# Nanobody substitutions at the surface of a Bradyrhizobium response regulator domain

The target was a response regulatory domain-containing protein from Bradyrhizobium, and the binder was a 126-residue nanobody.

Target sequence: MSVSTTPPRLSSPLTGRRILVVEDEYFLADDIGKALRALGAEIAGPVGHIEDAVEMLHDGGVLDAAVLDVNIRAKPIFPVARELRARQVPFVFTTGYDRISIEPEFQDVPIWEKPIDIVAMVQNLASLVDGQPSSPQPSSPERAAPAG

Starting nanobody: QVQLQESGGGLVAAGGSLRLSCAASGNPISSYNVGWYRQAPGKERELVASITRSGSTAYADSVKGRFTISRDNAKNTVYLAMASLKPEDTAVYYCAASRIIYYSGNGWILGSADYWGQGTQVTVSS

Predicted structure:
């Protein structure tokens, strides 16, 4: 066996996880959703407007992670990101070619520039979910540092 | 699986110029954001310049106006052109590649770089 094609622990690392996708580019949102579902996730959305994203935050469903386009129809995503941060929900940003400033409080958040390697992005998101100190199920050793 | 190899370092007099190259093999460099880092003896490694996949650049204040990062995806190479070199620029220079970037408030920086070169020494004599 010269190459392992099997992930170290899981073939569906987002099983039981509900992931919010905020992206206004229709085909990209669809492709992200498909990649997340391939890892076992349930999708909240996808939504293409910040107002719909806010509604998703307030509908009472649990969110385990999010993918946030920083430039949704030229409106800042940062109120949504701030709410997720307050709930300790991990997230990543996607960004287009446009140069926008990221608020200083989000300097620790991974950013994926379009065009996105979607497989790599969703695997990175899965790692963020797995590394959370909140109660993952029993087979995970809890050795993660507190920072995020 | 990109492998990175730096070249172009050496000894240069203050005020001189060098051009570092970061040649990639395995995967195309076009799939990665690339940064140049440097580490002087006894100092922490610092990001000097970065270039995103789309070509957006950022520079540390200490090199702004003197260094230029560029990419040539057809040659699978990223460059750091260094001009007006100072003794303070003496360091081992590394290129690094990542699919993730972060915004530091002053520019784009690489996240945990997936791949690093072995480094090339730049020595600027006074």
């Amino acid at each position: 066996m010269s190459v392992s094609t099997t992930p170290p622990r899981l073939s569906s690392p987002l099983t039981g996880r509900r992931i919010l996708v905020v992206e206004d580019e229709y085909f990209l949102a669809d492709d992200i959703g498909k990649a997340l579902r391939a890892l076992g996730a349930e999708i909240a959305g996808p939504v293409g407007h910040i107002e719909d994203a806010v509604e998703m935050l307030h509908d009472g469903g649990v969110l385990d992670a999010a993918v946030l386009d920083v430039n949704i129809r030229a409106k800042p995503i940062f109120p949504v990101a701030r709410e997720l941060r307050a709930r300790q929900v991990p997230f990543v940003f996607t960004t287009g070619y446009d140069r926008i400033s990221i608020e200083p409080e989000f300097q620790d958040v991974p950013i994926w520039e379009k065009p996105i390697d979607i497989v790599a992005m969703v695997q990175n998101l899965a790692s963020l979910v797995d590394g959370q100190p909140s109660s993952p199920q029993p087979s995970s050793p809890e050795r993660a540092a507190p920072a995020g | 699986q990109v492998q990175l190899q730096e070249s172009g370092g050496g000894l240069v007099a203050a005020g001189g110029s060098l051009r570092l190259s970061c040649a990639a093999s395995g995967n195309p460099i076009s799939s990665y954001n690339v940064g140049w880092y440097r580490q002087a003896p006894g100092k922490e490694r610092e990001l000097v310049a970065s270039i995103t996949r789309s070509g957006s650049t950022a520079y540390a204040d200490s090199v702004k106006g003197r260094f230029t990062i560029s990419r040539d995806n057809a040659k699978n190479t990223v460059y750091l052109a260094m001009a007006s070199l100072k003794p303070e620029d003496t360091a081992v220079y590394y290129c690094a590649a990542s699919r993730i970037i972060y915004y530091s408030g002053n520019g784009w920086i690489l996240g945990s770089a997936d791949y690093w070169g072995q480094g090339t020494q730049v020595t600027v004599s006074s």

The site centred on the target's Ile111–Glu113 strand and the loops around it. The nanobody's CDR3 paired with this strand and covered neighbouring side chains, while CDR2 hydrogen-bonded to target Glu113. Numbering is sequential along each chain and follows no antibody scheme. All structures and effects described here were computed, and none was measured. Each mutant was compared with the parent sequence, meaning the best design up to that point, and every substitution was in the binder.

## Ser104→Arg

With Ser104→Arg, the binder was predicted to bind less avidly. This CDR3 serine had only grazed target Gln107. Arginine offered greater reach, but the mutant could not be placed reliably on the target, and so slight an original contact did not explain the loss.

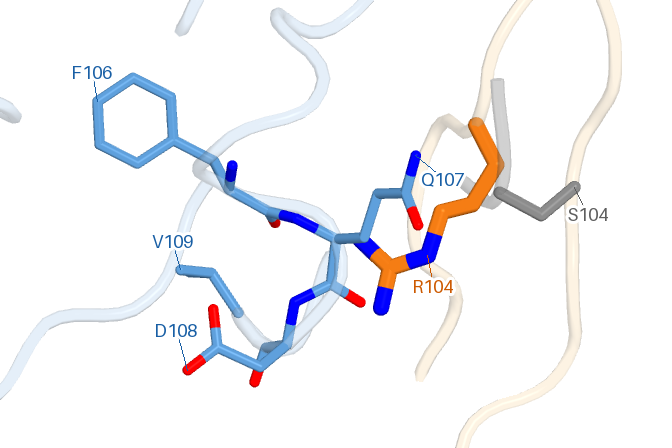
Ser104→Arg overlaid on the parent pose near target Gln107 and Asp108, with the old side chain gray, the new one orange and target residues blue. Here and below, any dashes link polar atoms that lie close in one sampled model; a bond that most other predictions lack is treated as absent in the text.

## Tyr102→Arg

Predicted affinity following Tyr102→Arg turned out much lower. The CDR3 tyrosine had lain against target Asp108, Val109 and Pro110, and no dependable pose remained without it. Despite the nearby aspartate, this patch probably suited a broad ring better than a flexible, charged chain.

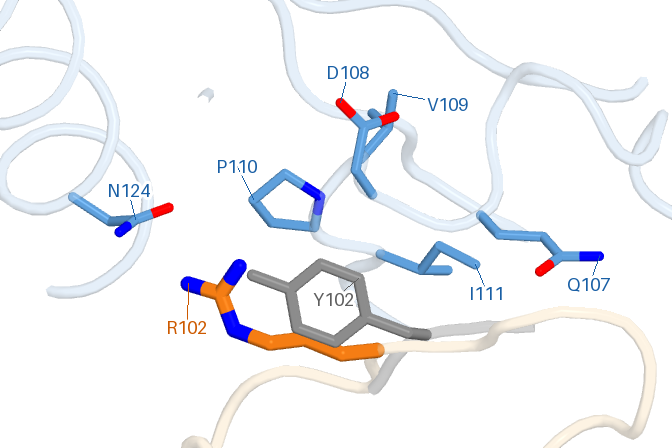
Tyr102→Arg overlaid on the parent pose beside target Asp108, Val109 and Pro110.

## Ile101→Trp/Gly105→Ser

Ile101→Trp/Gly105→Ser sharply lowered computed affinity. In CDR3, Ile101 had packed against target Ile111 and shared a backbone-to-backbone hydrogen bond with it, whereas Gly105 had only brushed target Gln107. The mutant's placement was uncertain. A bulky indole may have disturbed the pairing, or serine may have restricted a turn that needed glycine's flexibility.

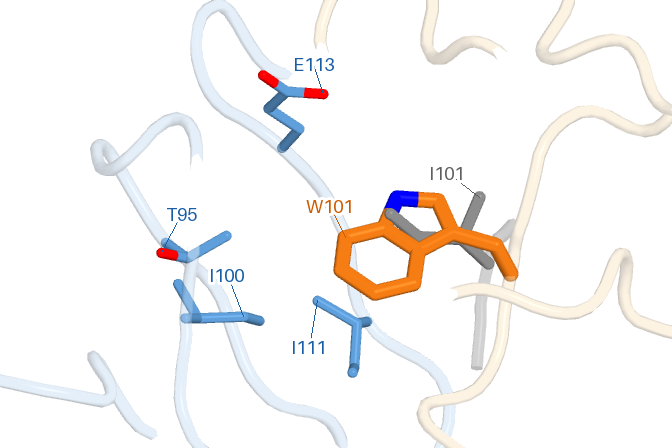
Ile101→Trp with target Thr95, Ile100, Ile111 and Glu113.

## Ile100→Gln/Tyr102→Ile

Weaker binding was computed for Ile100→Gln/Tyr102→Ile. The binder's Ile100 had rested on target Pro110 and Trp112, next to the patch covered by Tyr102. No reliable pose emerged. Making one side chain polar and the other smaller plausibly eroded the cover over target Pro110, although their effects could not be separated.

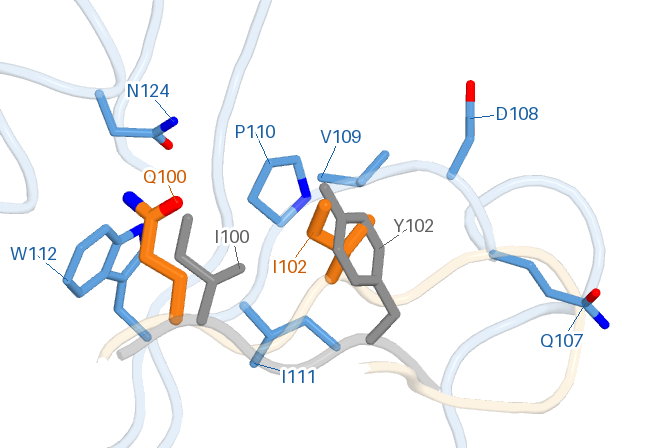
Ile100→Gln/Tyr102→Ile overlaid on the parent pose near target Val109, Pro110 and Trp112.

## Ile100→Gly/Ile101→Gln

When the binder was modified through Ile100→Gly/Ile101→Gln, its predicted affinity fell steeply. Glycine removed the side chain that had met target Pro110 and Trp112, and glutamine replaced the hydrophobic partner of target Ile111 with an amide. Lost packing and a looser backbone could both account for the poorly defined complex.

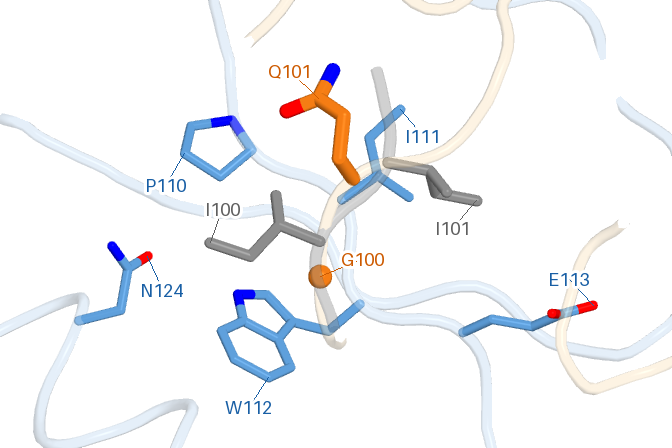
Ile100→Gly/Ile101→Gln overlaid on the parent pose near target Pro110, Ile111 and Trp112.

## Ile100→Ser/Ile101→Val

The Ile100→Ser/Ile101→Val pair greatly reduced modelled affinity. Valine preserved the branched, nonpolar character of the residue facing target Ile111, but serine offered little to target Pro110 and Trp112. The pose was again unresolved, suggesting that this stretch needed more hydrophobic bulk than the two smaller residues supplied.

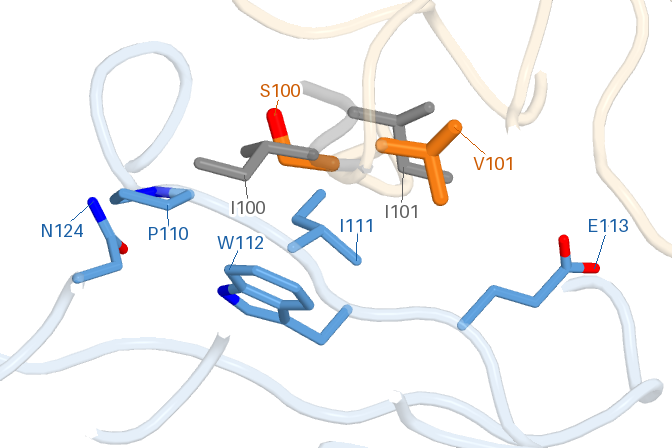
Ile100→Ser/Ile101→Val overlaid on the parent pose along target Pro110, Ile111 and Trp112.

## Ile100→Tyr/Ile101→Gln

With Ile100→Tyr/Ile101→Gln, the binder was expected to hold the target less tightly. Both isoleucines packing along target Pro110–Trp112 were replaced, and no trustworthy pose was found. The loss was milder than with Ile100→Gly/Ile101→Gln, which implied that a large ring served position 100 better than no side chain.

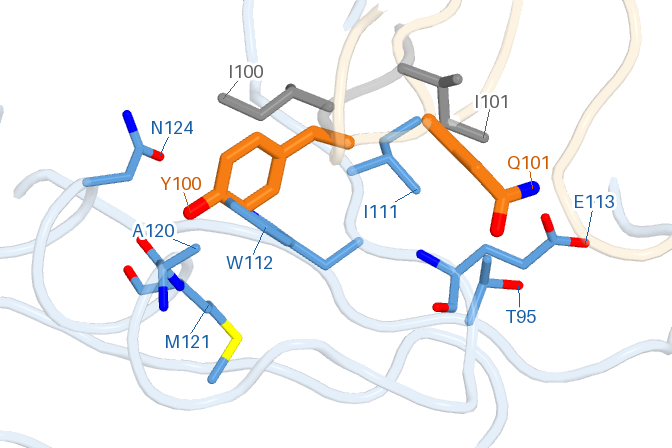
Ile100→Tyr/Ile101→Gln overlaid on the parent pose near target Ile111, Trp112 and Ala120.

## Arg53→Lys/Ser104→Arg

Predicted affinity following Arg53→Lys/Ser104→Arg turned out higher, and this mutant became the parent sequence. In a shifted pose, CDR2 Lys53 kept the arginine's hydrogen bonds to target Glu113 and Pro115 and added packing against Glu113. Arg104 lay along target Gln107 and hydrogen-bonded to its backbone.

Because Ser104→Arg alone had been unfavorable, the lysine made the difference in this background, perhaps by fitting its slimmer cationic tip more closely against the glutamate. Lys53 was not tested without Arg104.

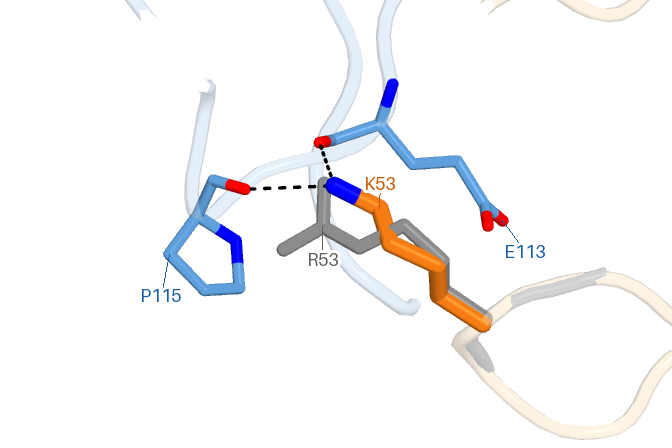
Superposed side chains for Arg53→Lys beside target Glu113 and Pro115.

## Ser54→Leu/Ala113→Leu

Ser54→Leu/Ala113→Leu lowered computed affinity. CDR2 Ser54 had hydrogen-bonded to target Glu113 through both backbone and side chain, while the binder's Ala113, in CDR3, had no persistent target contact. The mutant lacked a dependable pose. Exchanging a hydroxyl for hydrocarbon beside a carboxylate was a likely cost, though the other leucine may have contributed.

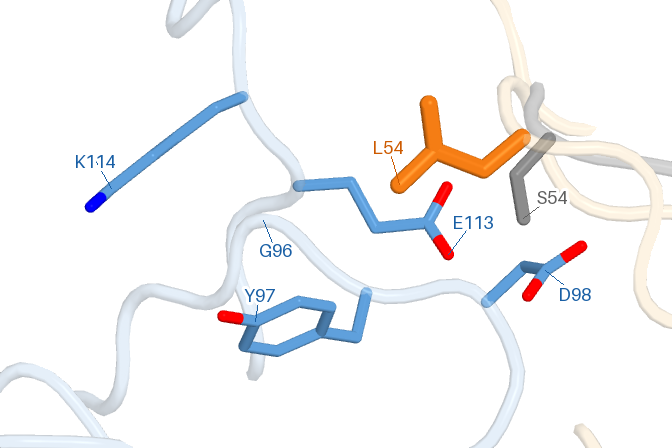
Ser54→Leu with target Tyr97, Asp98 and Glu113.

## Tyr103→Leu/Ser112→Val

Weaker binding was computed for Tyr103→Leu/Ser112→Val. Leucine still packed against target Ile102, as the CDR3 tyrosine had, and binder residue 112 had no lasting target contact in either form. However, the pose moved, and Arg104 lost its hydrogen bond and packing with target Gln107. Either substitution might have altered how the loop sat.

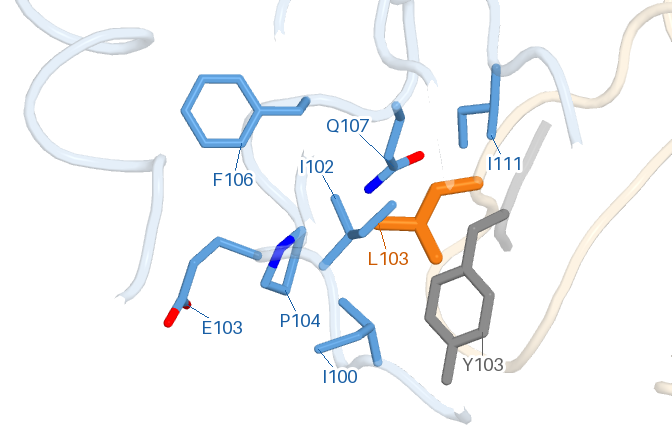
Tyr103→Leu with target Ile100, Ile102, Gln107 and Ile111.

## Thr52→His/Gly105→Asn

After modification through Thr52→His/Gly105→Asn, predicted affinity fell markedly. In the parent sequence, CDR2 Thr52 made only glancing contact with target Glu113, as did Gly105 with target Gln107. These contacts did little to explain why the mutant could not be docked reliably. Both replacements were larger, so crowding or altered loop shape was possible.

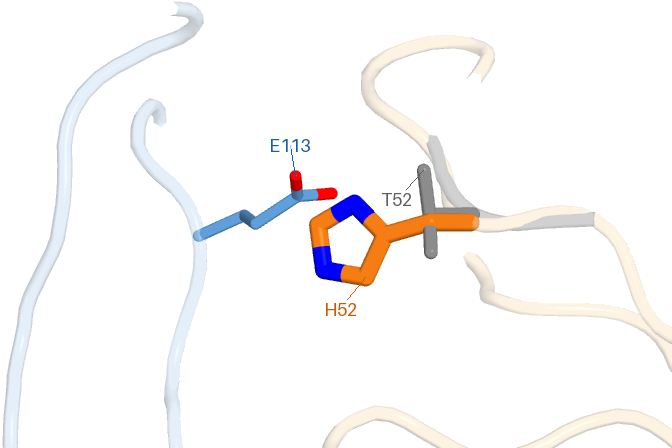
Thr52→His overlaid on the parent pose beside target Glu113.

## Ser54→Asn

The Ser54→Asn substitution reduced modelled affinity. The serine's hydrogen bonds to target Glu113 gave way to an uncertain pose, even though asparagine can also donate such bonds. Together with the leucine mutant, this suggested that the position required a short hydroxyl side chain, and that polarity alone was insufficient.

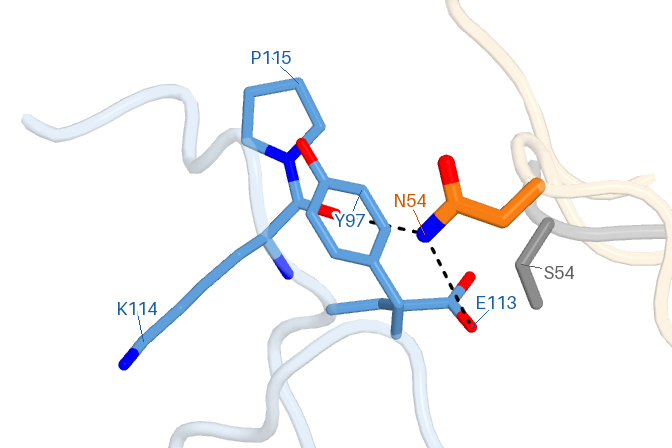
Ser54→Asn with target Tyr97, Glu113 and Lys114.

## Ser56→Gly/Tyr102→Lys

With Ser56→Gly/Tyr102→Lys, the binder was predicted to bind far less avidly, and no convincing pose was obtained. Glycine removed the CDR2 hydroxyl that had hydrogen-bonded to target Arg99, and lysine removed the ring covering target Asp108–Pro110. The result resembled that of Tyr102→Arg, although the share due to Ser56 was unknown.

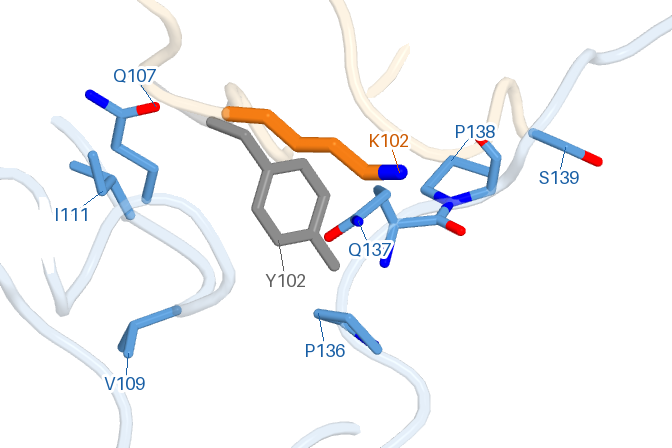
Tyr102→Lys overlaid on the parent pose near target Gln107, Val109 and Ile111.

## Tyr103→Trp/Ile109→Trp

Predicted affinity following Tyr103→Trp/Ile109→Trp turned out higher, and the mutant replaced the parent sequence. Trp103 packed against target Ser101 as well as Ile102, whereas binder residue 109, also in CDR3, had no sustained target contact before or after. The pose shifted, and Arg104 lost its contacts with target Gln107, so those were evidently dispensable here. This mutant alone could not show which tryptophan helped.

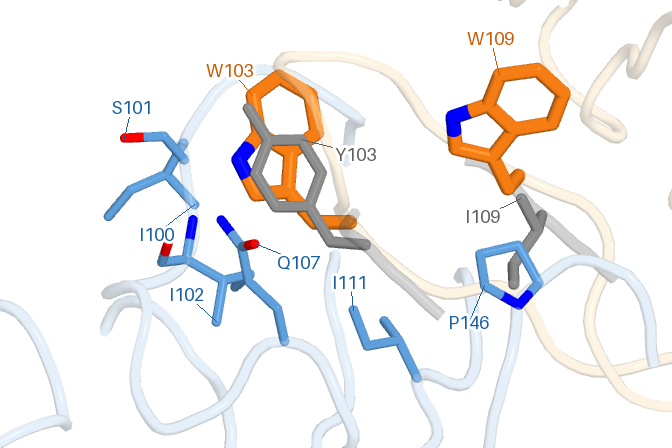
Tyr103→Trp/Ile109→Trp with target Ser101, Ile102, Gln107 and Ile111.

## Trp103→Tyr

Trp103→Tyr greatly raised computed affinity and was retained. After another shift in pose, the tyrosine kept the packing against target Ser101 and Ile102 and added a hydrogen bond to Ser101, an interaction well suited to its hydroxyl.

This reversion also isolated Ile109→Trp, now the only difference from the Arg53→Lys/Ser104→Arg design. The earlier predicted gain therefore traced to Trp109 and had come despite Trp103. Direct contacts did not explain it, but the indole may have supported a favorable CDR3 conformation.

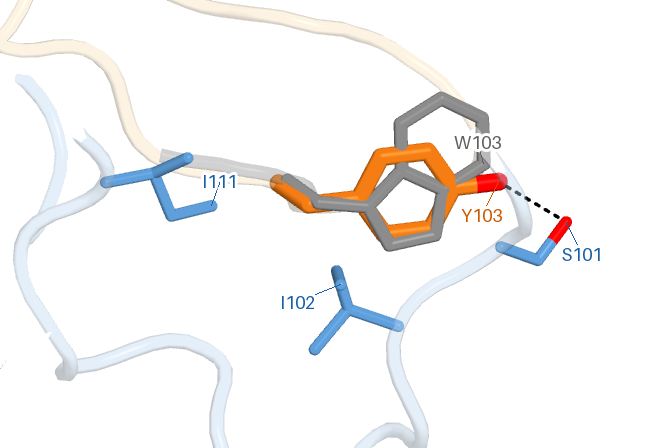
Superposed side chains for Trp103→Tyr beside target Ser101, Ile102 and Ile111.

## The resulting design

The best design carried Arg53→Lys/Ser104→Arg/Ile109→Trp. It was predicted to bind far more tightly than the starting nanobody, and its interface was modelled with confidence.

Final nanobody: QVQLQESGGGLVAAGGSLRLSCAASGNPISSYNVGWYRQAPGKERELVASITKSGSTAYADSVKGRFTISRDNAKNTVYLAMASLKPEDTAVYYCAASRIIYYRGNGWWLGSADYWGQGTQVTVSS

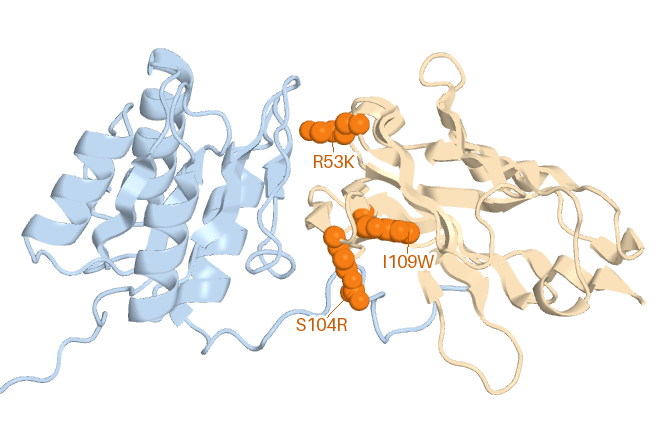
The whole final complex, with the target pale blue, the binder pale orange and the side chains that differ from the start as orange spheres.

## What the predictions favored

The predictions favored a hydrophobic CDR3 segment laid along the target strand. Binder Ile100 covered target Pro110 and Trp112, Ile101 paired with target Ile111, and Tyr102 covered target Asp108–Pro110. At binder position 103, tyrosine offered both a ring for target Ile102 and a hydroxyl for target Ser101. Tryptophan was preferred to isoleucine at binder position 109, apparently for an indirect reason.

Polar contacts flanked this core. Binder Lys53 and Ser54 engaged target Glu113, and Ser54 and Ser56 hydrogen-bonded to target Arg99. Binder Arg104 packed against target Gln107 but appeared in improved designs only alongside Lys53. Other contacts went untested: the binder's Arg99 formed a salt bridge with target Asp117, Trp108 packed against target Arg99, Ile102 and Ile111, and framework Trp116 met target Glu142.

The predictions disfavored positive charge at binder position 102, tryptophan in place of Tyr103, and larger residues at position 54. On the evidence of paired substitutions only, they also argued against replacing binder Ile100 or Ile101, especially with small or polar residues, and against enlarging Thr52 or Gly105.